Designing a minibinder against a Kickxellaceae prefoldin

The target is a prefoldin from the fungal family Kickxellaceae, possibly one domain of it. Nothing here is measured in a laboratory: structures and outcomes alike are computer predictions.

Target sequence: MAEDSTMQQVYFRITQKIQDSQKQIGQIEAQIAGNDRESRLASLTRREIEGLDSSTPMYKSVGKMFVQAPRDALIDELDASIESAKTMTDALEKKHKFVKRELDEATGNLRDVIQSMKASAAASSSATA

Starting binder, 63 residues: DSRDRVVALILPDEEGRPRYFIARLLPDGEVEVRPLSGSEDESDEKLRKEAEEAAEKLLKALA

The binder's first strand pairs with a target strand, its A8 and I10 making backbone hydrogen bonds to the target's P57, Y59 and S61. Its second strand faces the target's helices, where the binder's Y20 lies against T45, I49, L74 and L78, and its R17 and R19 form salt bridges with E38. The binder's R34, L36 and S37 meet target E48, while its helix rests on target Y59 and F66.

Every substitution is in the binder. Each mutant is made from, and compared with, the best design so far, called the incumbent.

1. Y20R with R34K is predicted to bind far worse. No reliable bound arrangement emerges. Binder Y20, on the second strand, sits in a largely nonpolar target patch that probably suits a charged arginine poorly. R34K keeps the positive charge facing target E48 but shortens its reach. The two effects cannot be separated.

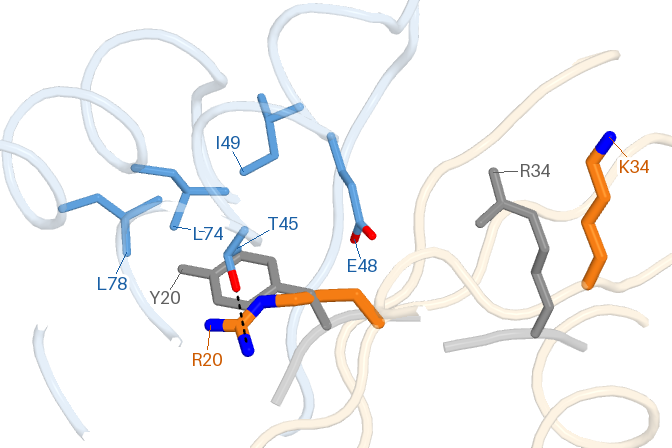
Y20R and R34K with target T45, E48, I49, L74 and L78; old side chains are gray, new ones orange and target residues blue. Each close-up shows one of several predicted models, with close polar atoms joined by dashes; some don't hold up in repeat predictions, and the text doesn't count them.

2. I10N with L11N is expected to hurt greatly. Both first-strand positions turn polar. Binder N10 keeps the backbone bonds to target Y59 and S61 but loses isoleucine's contact with L74, while binder N11 still touches target S61. The binder also shifts, suggesting that backbone pairing needs support from nonpolar side chains at one or both positions.

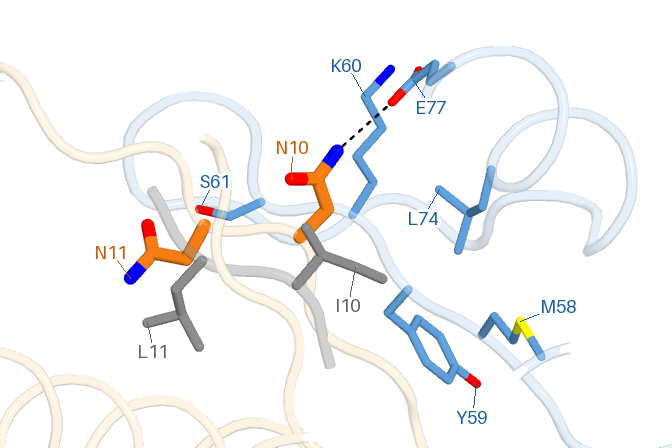
I10N and L11N with target M58, Y59, K60, S61, L74 and E77.

3. A54L is predicted to impair binding. This helix position touches target F66 as either alanine or leucine, but in the mutant the binder's L9 and K57 lose that ring. The larger side chain may crowd its neighbors away.

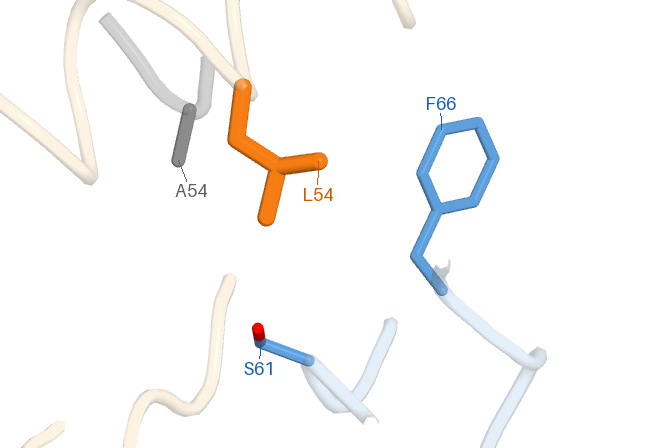
A54L with target S61 and F66.

4. R34F is predicted to be highly deleterious. Binder R34, on the third strand, forms a salt bridge with target E48, whereas phenylalanine finds no lasting partner. Binder L11 also moves from target S61 to F66, which binder K57 leaves. An uncharged ring is probably a poor neighbor for glutamate, though the lost bridge may not explain the whole effect.

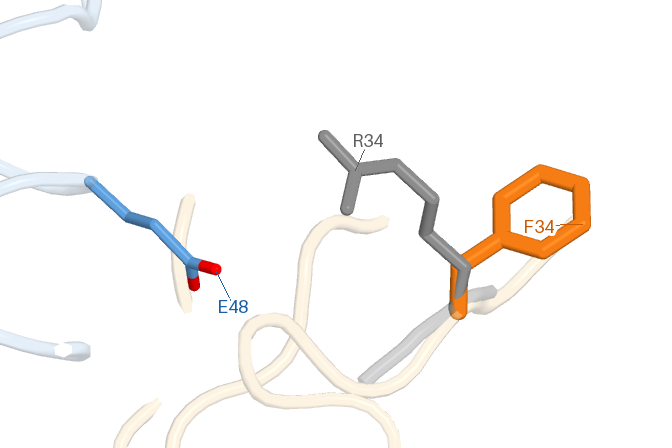
R34F with target E48.

5. P18D with S39I is predicted to bind better. On the second strand, binder P18 has no stable target contact, but D18 forms a salt bridge with target K60, despite the like charge of target E77 nearby. Binder loop residue S39 only grazes target T45, whereas I39 lies against the nonpolar L41 and L44. Binder D41 also gains a bridge to target R37.

Binder I10 loses target L74, and binder R34 loses its bridge to target E48, so that bridge appears dispensable here. Either substitution could supply the gain. Both carry forward in the new incumbent.

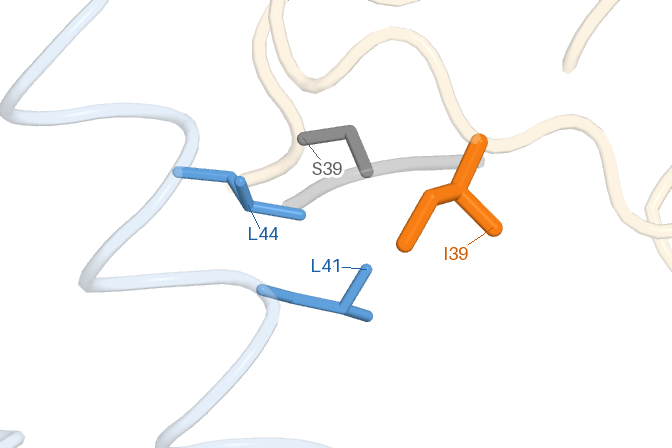
S39I with target L41 and L44, the old binder overlaid on the new pose.

6. R17G with L36G is predicted to be very harmful. Glycine removes second-strand R17's packing and salt bridge with target E38. In the binder's loop, it trades L36's packing on target E48 and I49 for glancing contacts. Lost side chains and a more flexible backbone could both contribute, and a few contacts gained elsewhere do not compensate.

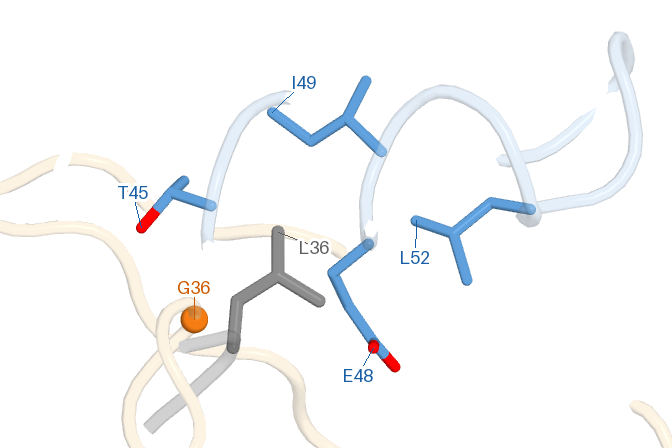
L36G with target T45, E48, I49 and L52.

7. V7Y is predicted to impair binding severely. At this first-strand position, tyrosine touches target P57 and Y59 just as valine does, so the contacts do not explain the result. The ring may simply be too bulky beside the paired strands.

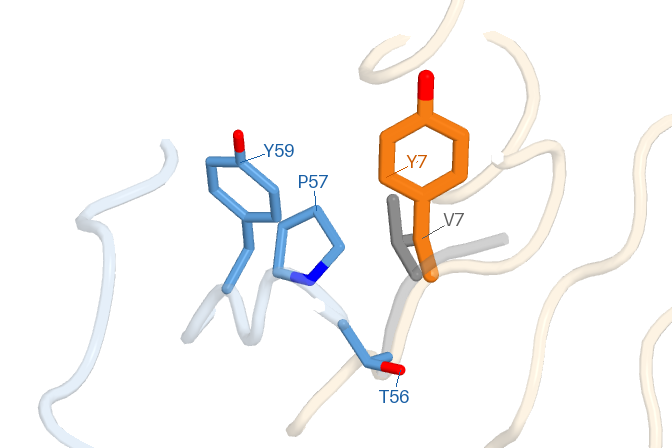
V7Y with target T56, P57 and Y59.

8. S37Y is expected to hurt. In the incumbent, this loop serine only brushes target L41, L44 and T45. Tyrosine packs against all three and hydrogen bonds to target E48. However, binder I39 loses target L41 and L44, and binder D41 loses its bridge to target R37. The tyrosine seems to compete for a surface that is already well served.

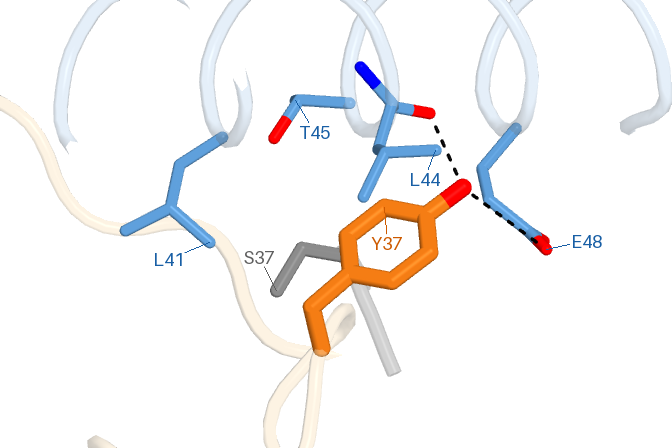
S37Y with target L41, L44, T45 and E48.

9. L62W is predicted to be roughly neutral. Binder L62, at the end of the helix, touches target Y59, while tryptophan makes no persistent target contact. Other contacts rearrange modestly, suggesting that this position contributes little. The incumbent stays, with its leucine.

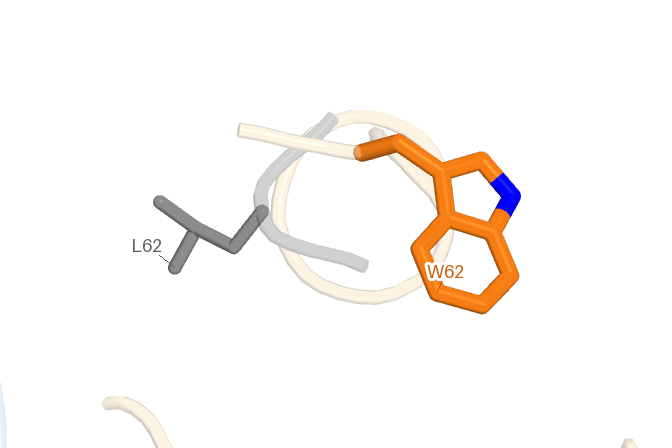
L62W, the old binder overlaid on the new pose, with no target residue near enough to draw.

10. R17N is predicted to bind worse. Arginine both packs against target E38 and pairs with its charge, but the short, neutral asparagine hardly reaches it. This single substitution supports a role for a long, positive side chain at binder position 17.

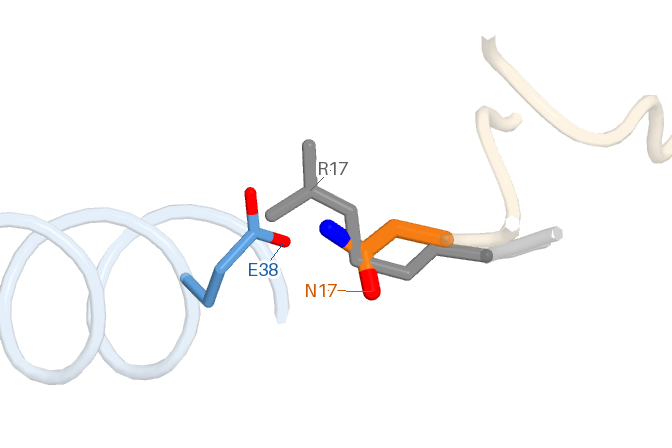
R17N with target E38.

11. V7Y with I10Y is predicted to be strongly deleterious. The model gives no dependable placement for the binder. Both rings enter the strand that pairs with the target, replacing valine beside target P57 and Y59 and isoleucine beside target K60. Since V7Y alone is already predicted to be very harmful, the effect of I10Y remains unknown.

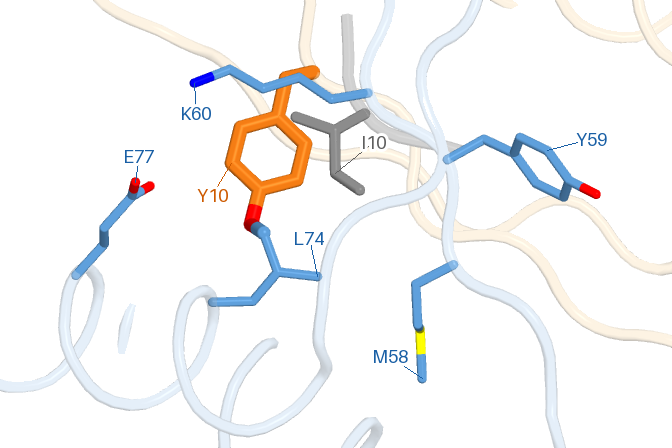
I10Y with target M58, Y59, K60, L74 and E77.

12. A8G with L9K is expected to hurt badly. The bound position is again uncertain. Glycine removes the methyl group touching target M58 and tends to destabilize strands, while lysine puts a charge where leucine meets target F66. Either could disrupt the pairing of the binder's first strand.

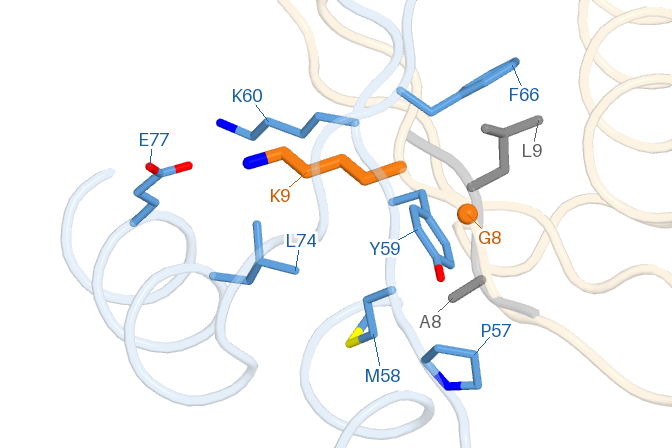
A8G and L9K, overlaid on the earlier design's pose, with target P57, M58, Y59, K60, F66, L74 and E77.

13. R19W with I39V is predicted to bind much worse. Second-strand R19 gives up its salt bridge with target E38 for a faint tryptophan contact with target L41. In the loop, the shorter valine loses isoleucine's hold on target L41 and L44. Binder D41's bridge to target R37 also disappears. This mutant alone cannot apportion the loss.

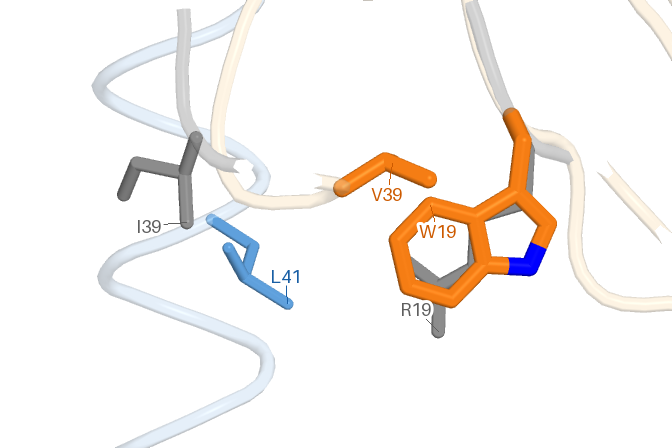
R19W and I39V with target L41, the old binder overlaid on the new pose.

14. R19W alone is predicted to be very harmful. Tryptophan loses the bridge to target E38 and finds no stable replacement. Binder R17 stops packing on that glutamate, and binder D41 again loses target R37. Arginine 19 thus seems to support several charged contacts. Its replacement could account for mutant 13, leaving the cost of I39V unresolved.

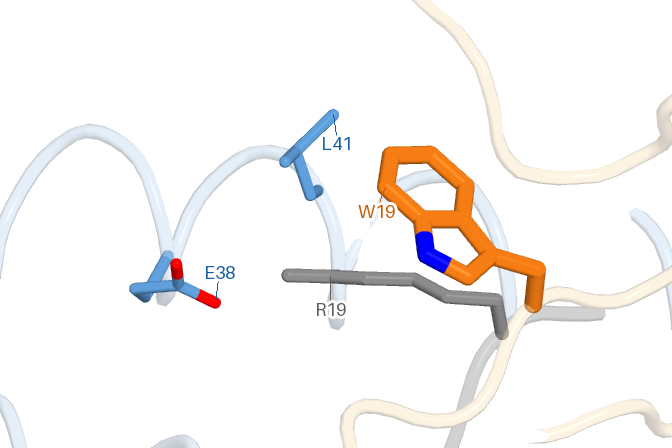
R19W with target E38 and L41.

15. R17K with L36N is predicted to impair binding greatly. Lysine preserves both the packing and the salt bridge with target E38, but asparagine loses the loop leucine's contacts with target E48 and I49. The binder shifts, and its V7, R19 and Y20 lose target P57, E38 and L74, respectively, despite new contacts elsewhere. L36N is the likelier cause, although it is never tested alone.

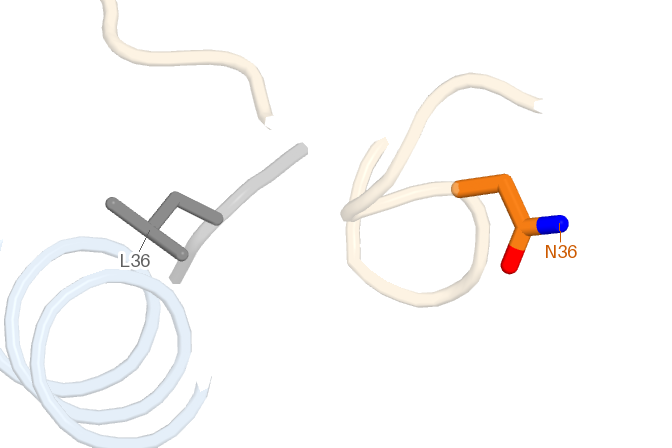
L36N, the old binder overlaid on the new pose, with no target residue close enough to show.

16. A8V is predicted to be beneficial. Valine keeps alanine's backbone bonds to target P57 and Y59 and its contact with M58. The binder's I10, L11 and L36 gain target L74, F66 and T45, respectively, while its L58 and L62 lose target F66 and Y59. Similar changes occur in unimproved mutants, so they are an incomplete explanation. Valine's branched side chain favors strands and may fit better against target M58. This mutant becomes the incumbent.

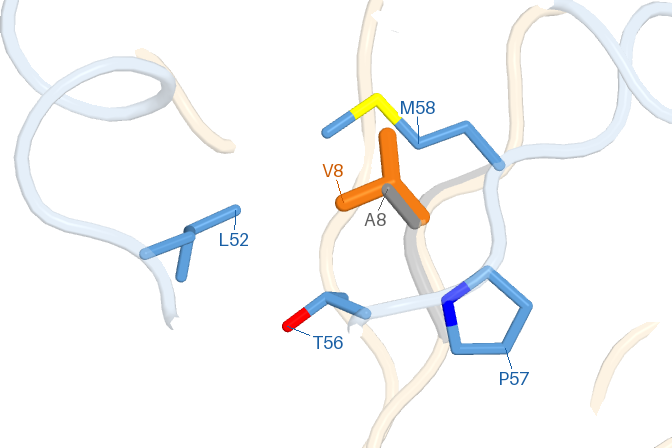
A8V with target L52, T56, P57 and M58.

The best design carries A8V, P18D and S39I. It is predicted to bind far better than the starting design, and its interface is modelled with confidence.

Final binder: DSRDRVVVLILPDEEGRDRYFIARLLPDGEVEVRPLSGIEDESDEKLRKEAEEAAEKLLKALA

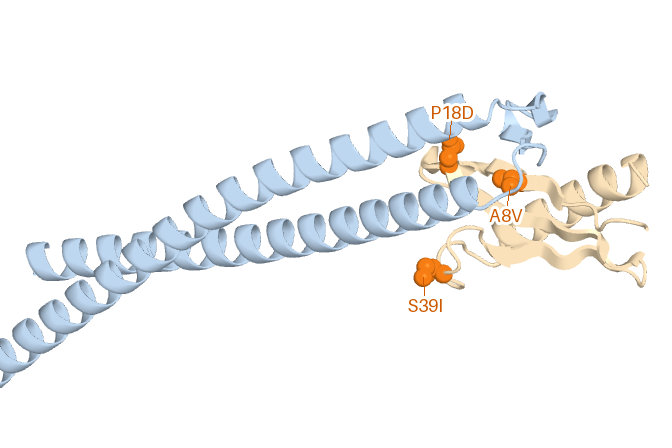
The final complex, with the target pale blue, the binder pale orange and side chains that differ from the start as orange spheres.

The predictions favor a binder that pairs its first strand with target P57 through S61, using moderately sized nonpolar side chains at binder positions 7 to 11. Valine is preferred to tyrosine at 7 and to alanine at 8. Beside target F66, binder position 54 does better as alanine than as leucine.

Against the target's helices, the predictions favor long, positive side chains at binder positions 17 and 19, facing target E38. Evidence from paired substitutions also supports the binder's Y20 in the nonpolar patch, L36 against target I49, D18 opposite target K60, and I39 on target L41 and L44.

The changes to avoid are aromatic rings at binder positions 7, 19, 34 and 37 and, less certainly, glycine or polar replacements for the nonpolar interface residues. An added contact is not necessarily a predicted gain, especially when it displaces a neighbor's.